Interviewer: The target is a PaaI family thioesterase from Sporichthya.

Target sequence: MSNQTLEPLEPELEHLHNRPGPQAPSAEWAEWANGTPQLRGLGIECTAAADGTAEFTVSSVPYVPNPNGSVNGGMLSAIADQVMGVLTAMACPPGYLAATASLHIQFHRPAHAPLDVRGALLPGGSRVKFVEVVIRDRTGEHCATAQGTMIVGGAARPESGESR

Starting binder: SEFDEPPSEEDKRILRALIEETEAFIAEAEAAGISASDVPPPGVGWSSLSARQYLDFLRRTLAA

Every structure and binding outcome here is computed, and nothing is measured.

With the binder mutations Glu2Gln and Tyr54Asn, is binding tightened or loosened?

Designer: Greatly loosened, the prediction says. In the reference, our best design so far, loop residue Glu2 forms a salt bridge with target Lys129, and Tyr54 in the second helix rests on target Ala99. The charge and the ring go together, and no reliable complex emerges.

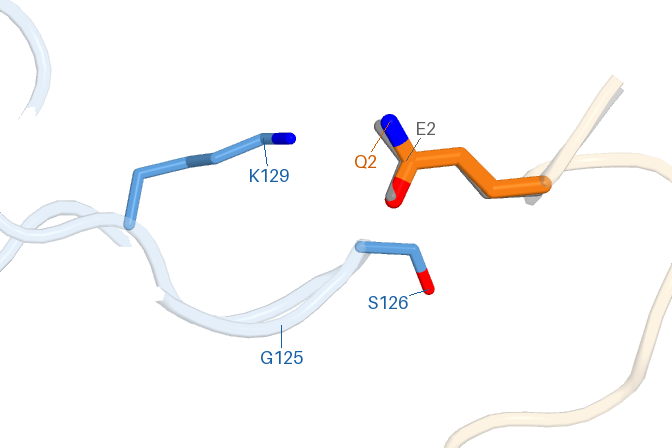
Glu2Gln near target Ser126 and Lys129, with the old side chain gray, the new one orange and target residues blue. In every panel, a dashed line is a polar contact in that particular model; the text goes by what most predictions agree on, which may be fewer bonds.

Interviewer: How do Leu15Asn and Tyr54Pro affect the favourability of binding?

Designer: It is predicted to plummet, leaving the binder's placement uncertain. Leu15, in the first helix, lies against target Val128 and Ile151. Polar asparagine probably suits that greasy patch poorly, and proline may disrupt the second helix.

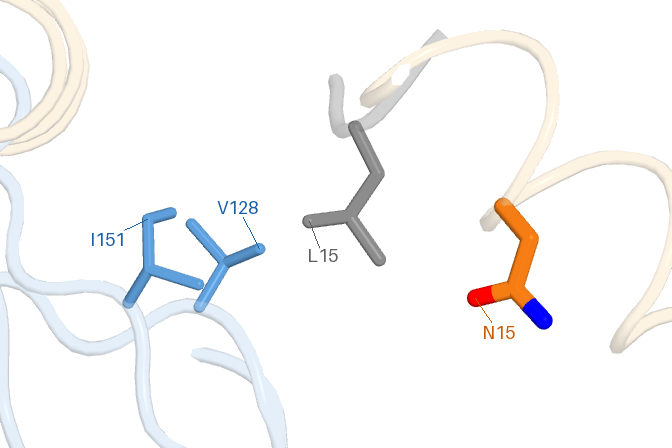
Leu15Asn overlaid on the reference pose, beside target Val128 and Ile151.

Interviewer: Do Phe3His and Leu58Phe give the target a stronger partner?

Designer: No, a far weaker one in the model, with no trustworthy arrangement. Loop residue Phe3 nestles among target Pro93, Tyr96 and Val152, while Leu58 in the second helix meets target Ile151. Histidine may be too polar, or phenylalanine too bulky.

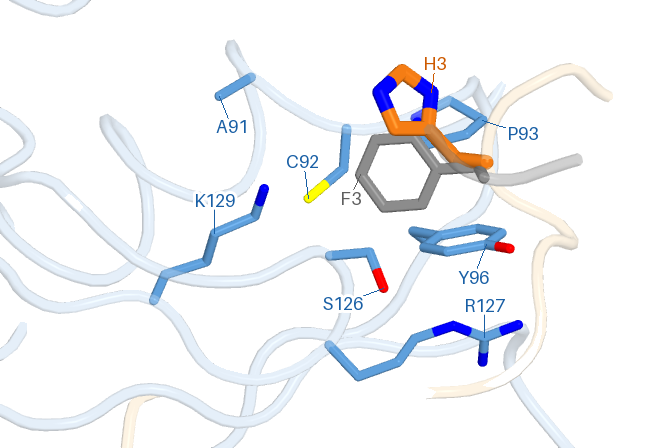
Phe3His among target Pro93, Tyr96 and Arg127.

Interviewer: Do Asp11Leu and Phe57Met tighten or loosen binding?

Designer: They loosen it sharply, by the look of the prediction, and the docking becomes unreliable. Asp11, in the first helix, hydrogen-bonds to the backbone of target Ser126 and Arg127, which a leucine side chain cannot do. Phe57, in the second, covers target Leu97, Ala99 and Ile151, perhaps better than flexible methionine can.

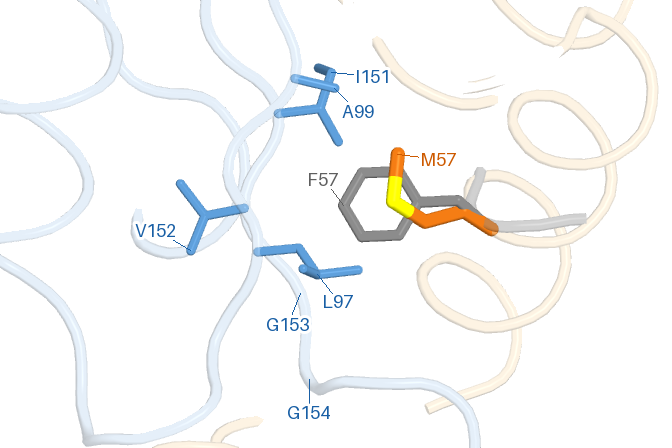
Phe57Met overlaid on the reference pose, facing target Leu97, Ala99 and Ile151.

Interviewer: What happens to favourability with Glu2Gln and Leu18Asp?

Designer: The computed favourability goes down. Gln2 trades the salt bridge to target Lys129 for a hydrogen bond. Leu18, in the first helix, sits against target Ala101 and Ile151, which aspartate only grazes. A charge probably fits that nonpolar spot badly.

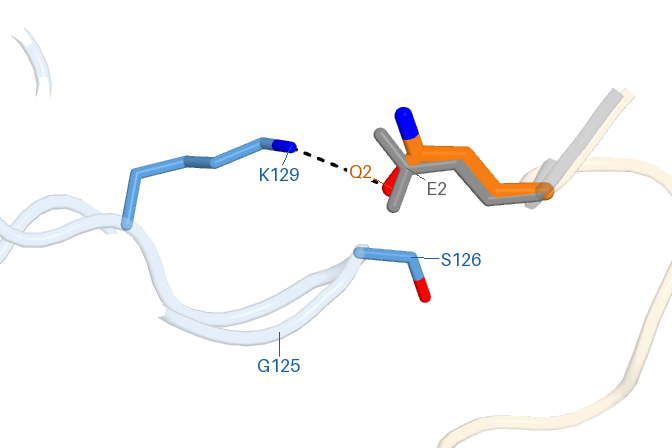
Glu2Gln beside target Ser126 and Lys129.

Interviewer: Is the binder a stronger partner with Leu15Phe and Tyr54Asp?

Designer: No, it is predicted to be much weaker, with no dependable binding position. Phenylalanine may crowd target Val128 and Ile151, while aspartate replaces the ring over target Ala99 with a charge.

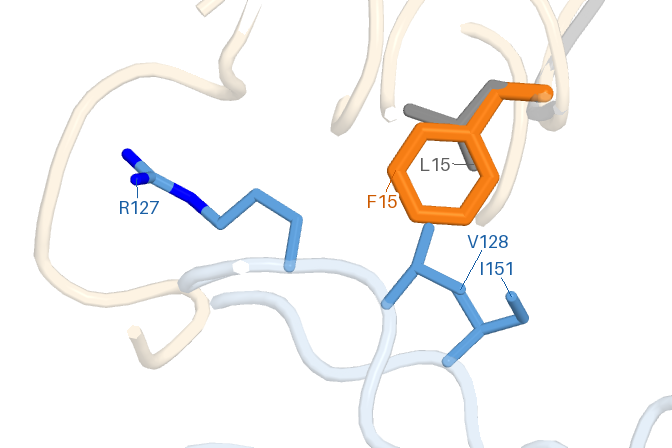
Leu15Phe overlaid on the reference pose, near target Val128 and Ile151.

Interviewer: Is binding tighter or looser with Phe3Met and Asp11Asn?

Designer: Looser, as modelled. Met3 keeps most of the ring's neighbours but loses target Cys92. Asn11 still bonds to the target backbone, though it loses Gly125. Aspartate's charge may strengthen those bonds, but the pair hides which mutation matters.

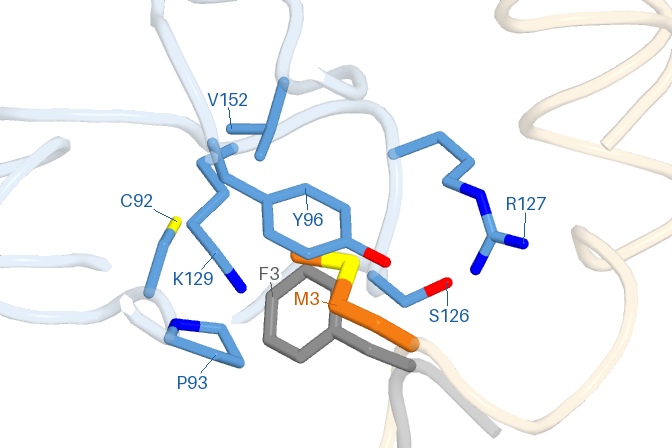
Phe3Met among target Cys92, Pro93 and Tyr96.

Interviewer: How does favourability respond to Phe3Lys and Tyr54Ile?

Designer: It falls steeply in the prediction, and no convincing complex forms. Lysine brings positive charge to a largely nonpolar site near target Arg127, and isoleucine may not replace tyrosine's ring over target Ala99.

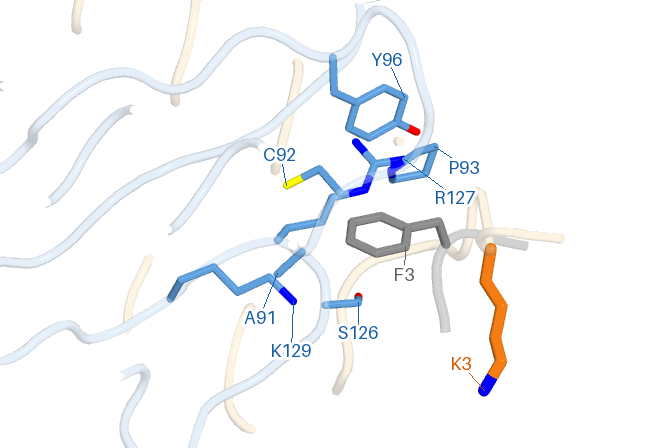
Phe3Lys near target Tyr96, Arg127 and Lys129.

Interviewer: Do Pro40Ser and Gly43Ala make a stronger partner?

Designer: Yes, a stronger one by prediction, and it becomes the reference. Both lie in the loop between the helices, and neither original residue holds a steady contact. Ser40 makes none either, while Ala43 brushes target Thr100, Ala101 and Ser102. Nearby, binder Trp46 gains target Gln38, and binder Ser47 bonds to the backbone of target Ala98, so the loop may settle better.

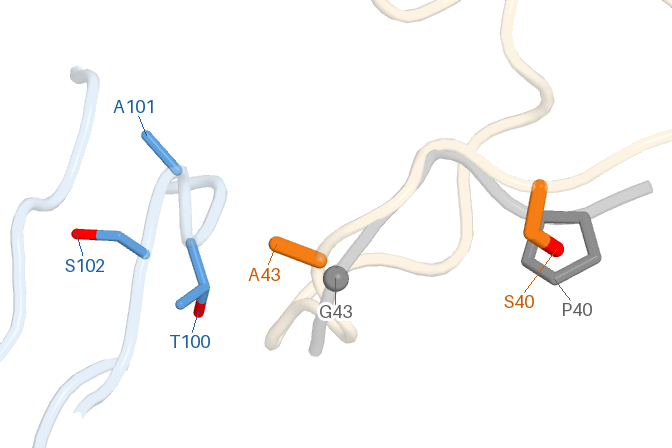
Gly43Ala and Pro40Ser, with target Thr100, Ala101 and Ser102.

Interviewer: Do Glu2Leu and Glu5Gln tighten or loosen the hold?

Designer: They loosen the predicted hold. Leu2 still touches target Ser126 but cannot pair with Lys129. Gln5, in the same loop, preserves the backbone bond to target Arg127, making the lost salt bridge the likelier cause.

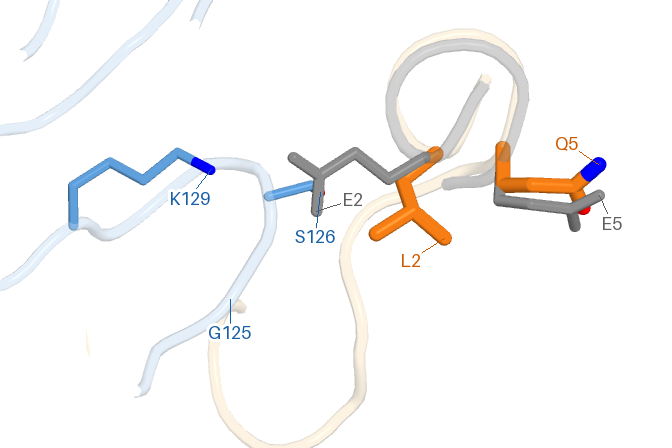
Glu2Leu and Glu5Gln, with target Ser126 and Lys129.

Interviewer: Which way do Val44Asp and Ser50Asn move favourability?

Designer: Up, as computed, so both join the reference. Val44 only skims target Thr100, and Asp44, Ser50 and Asn50 have no lasting contacts. Their loop shifts, with Ala43 settling on target Thr100, Trp46 reaching target Met150, and Ser47 trading its hydrogen bond for contact with target Ala99. The benefit seems indirect.

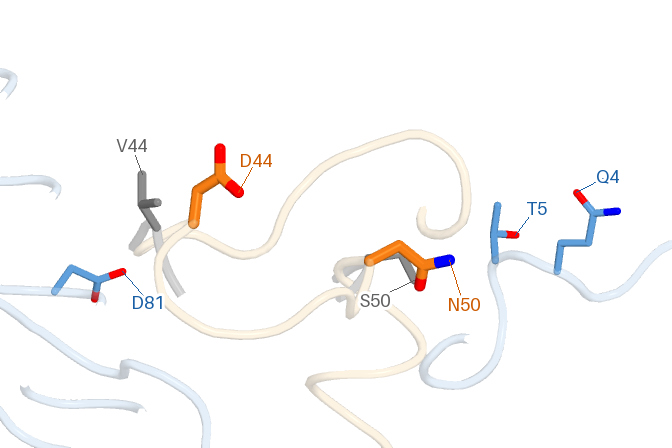
Ser50Asn and Val44Asp, with target Gln4, Thr5 and Asp81.

Interviewer: Does the target get a stronger partner from Glu2Asp and Asp11Ala?

Designer: No, a weaker one is expected. Asp2 keeps the charge but loses the bridge to target Lys129, perhaps because it is shorter. Ala11 touches only target Val128 and gives up the bonds to the target backbone.

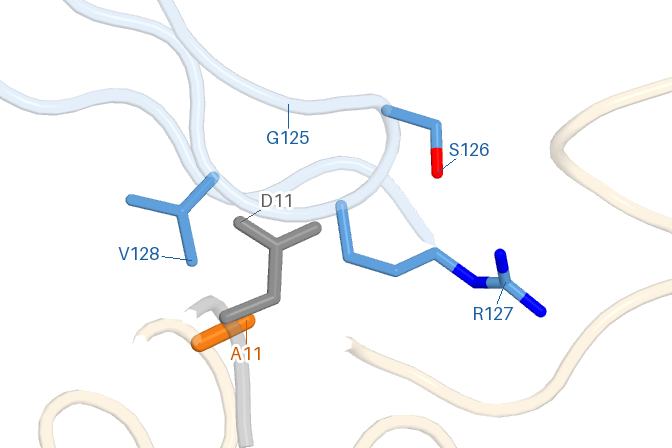
Asp11Ala beside target Ser126, Arg127 and Val128.

Interviewer: With Glu2Leu and Phe3Trp, does binding tighten or loosen?

Designer: It loosens greatly in the model. The salt bridge goes again. Trp3 keeps target Pro93 and Tyr96 but loses Ser126, Arg127 and Val152, suggesting that the larger ring fits poorly.

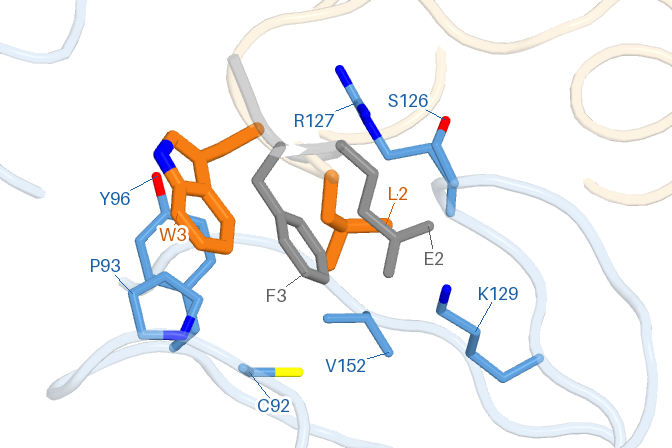
Phe3Trp and Glu2Leu near target Pro93, Tyr96 and Lys129.

Interviewer: What do Phe3Met and Asp11Thr do to favourability?

Designer: They lower it, by prediction. Met3 retains the ring's current contacts, but Thr11 merely leans on target Arg127 without the hydrogen bonds. Binder Glu2 also loses its salt bridge, so the grip on this target loop probably slackens.

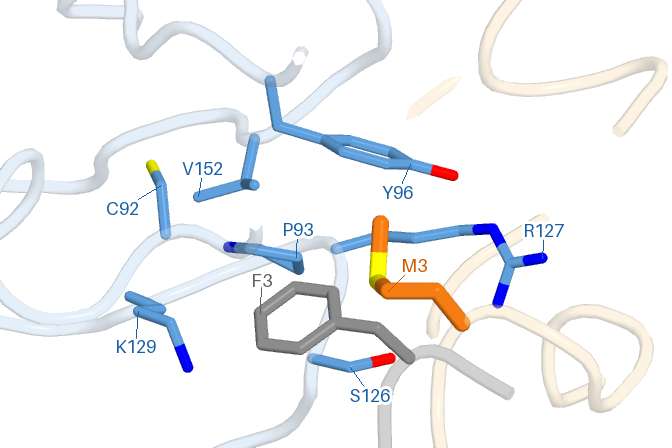
Phe3Met among target Pro93, Tyr96 and Val152.

Interviewer: Do Glu2Ile and Leu15Phe yield a stronger partner?

Designer: No, a much weaker predicted one. Ile2 leaves target Ser126 and Lys129 for Tyr96. Phe15 adds target Arg127 and Val128 to leucine's contact with Ile151, but binder Phe3 loses its backbone bond to target Arg127. The extra contacts may come at the cost of displacing the binder.

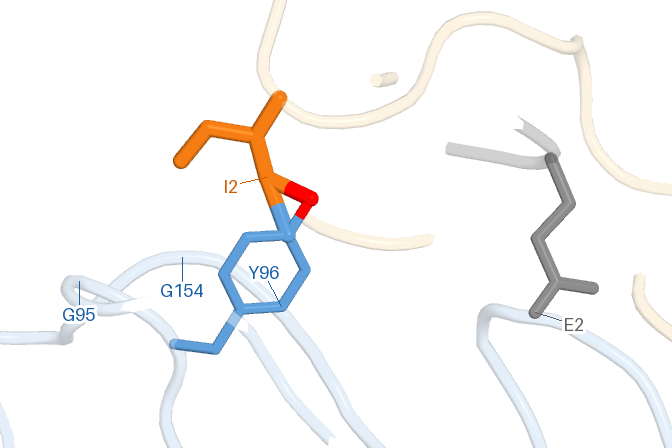
Glu2Ile near target Tyr96 and Gly154, with the old binder overlaid on the new pose.

Interviewer: Is binding tightened or loosened by Glu2Lys and Ala43Met?

Designer: Markedly loosened, the model suggests. Lys2 replaces the partner of target Lys129 with a like charge. Met43 gives up target Thr100 and stretches along Ala101, Ser102 and Leu103, possibly disturbing the binder's loop.

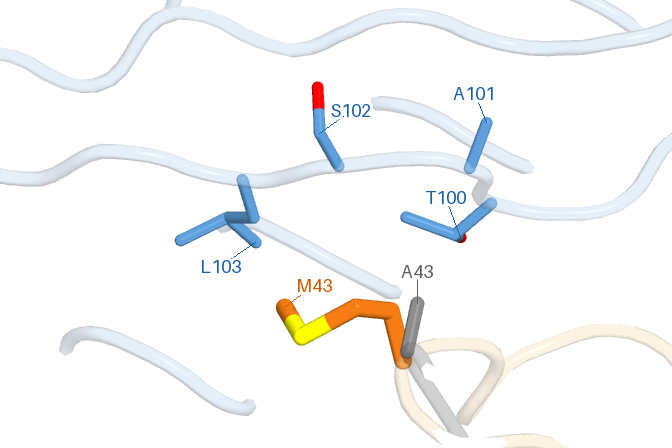
Ala43Met alongside target Ala101, Ser102 and Leu103.

Interviewer: How is favourability affected by Leu15Glu and Ala43Asp?

Designer: It is predicted to drop a long way. Glu15 moves from target Ile151 to Val128, and Asp43 leaves target Thr100 and Ala101 for Ser102. Binder Phe3 and Trp46 each lose a backbone bond too. Both charges probably sit badly where nonpolar side chains fit.

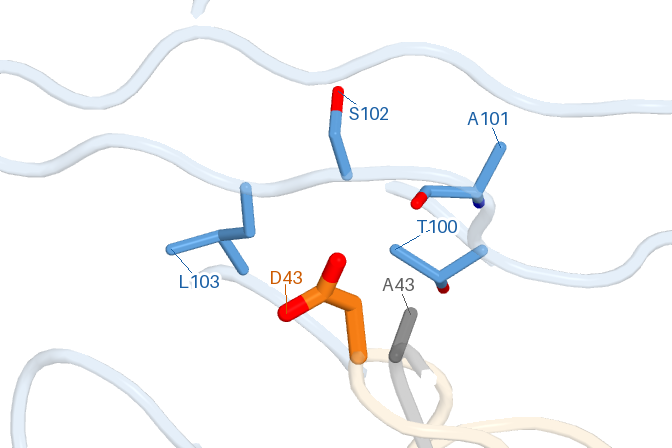
Ala43Asp near target Thr100, Ala101 and Ser102.

Interviewer: Would Leu18Val and Ser48Gly make a stronger partner?

Designer: Yes, the prediction is stronger, and this becomes the reference. Val18 keeps target Ala101 but loses Ile151, and Gly48 drops the loop serine's faint contact with target Glu12. Binder Asp44 now bonds to the backbone of target Thr100, though it nears the like-charged Asp81. Losing variants show that bond too, so the contacts don't explain the gain.

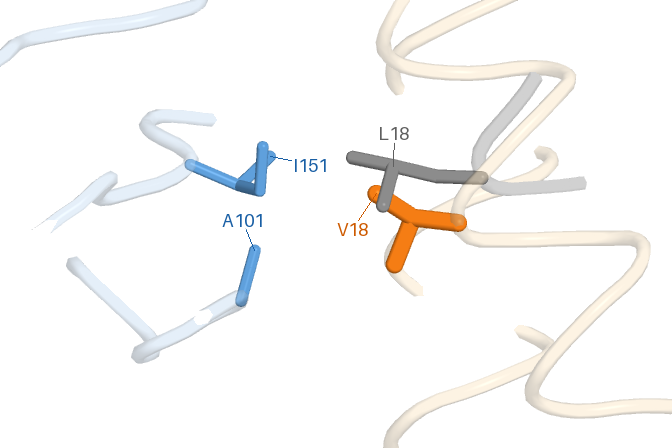
Leu18Val beside target Ala101 and Ile151.

Interviewer: Do Trp46Val and Leu49Ile tighten or loosen binding?

Designer: They loosen it, as computed. Trp46 spans target Gln38, Gln82, Gly85, Val86 and Ala98, whereas Val46 reaches only Asp81 and Gly85 and loses the hydrogen bonds. Ile49, in the same loop, hardly meets target Leu97, where leucine rests. Both probably leave the surface less well filled.

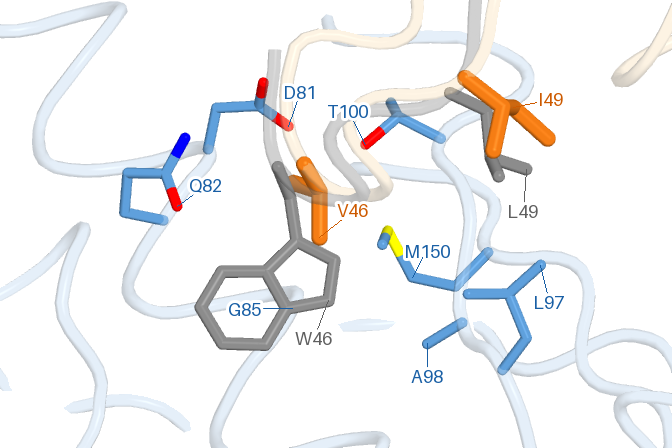
Trp46Val and Leu49Ile near target Asp81, Gly85 and Leu97.

Interviewer: Which design is best overall?

Designer: The one from step 18, carrying Leu18Val, Pro40Ser, Gly43Ala, Val44Asp, Ser48Gly and Ser50Asn. Its predicted binding is far better than at the start, and its modelled interface is confident.

Final binder: SEFDEPPSEEDKRILRAVIEETEAFIAEAEAAGISASDVSPPADGWSGLNARQYLDFLRRTLAA

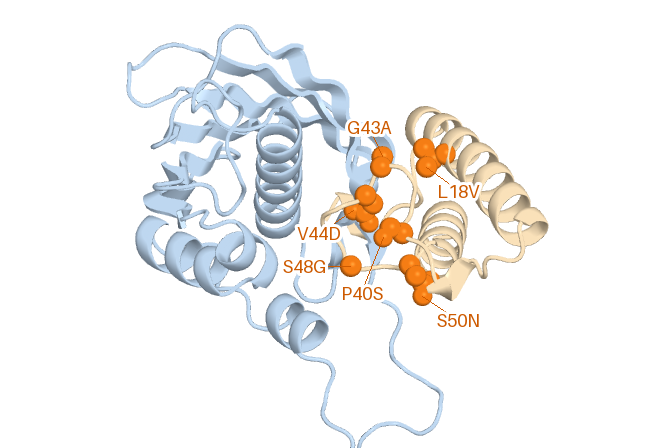
The final complex, with the target pale blue, the binder pale orange and the changed side chains as orange spheres.

Interviewer: What does this target want from a binder?

Designer: Every step pairs two mutations, so single positions are judged by inference. Around target Ser126 to Lys129, the predictions favor Glu2 for its charge and reach, Phe3 for a snug ring and Asp11 for bonds to the backbone.

Over the target strands bearing Leu97, Ala99, Ala101 and Ile151, they favor nonpolar cover from binder Leu15, Val18, Leu49, Tyr54, Phe57 and Leu58, with the large ring of Trp46 against the neighbouring helix. The gains come mostly with modest changes in the loop between the binder's helices.

They disfavor charges at binder positions 3, 15, 18, 43 and 54, extra bulk at 3, 15, 43 and 58, and loss of the rings or of the acids at 2 and 11.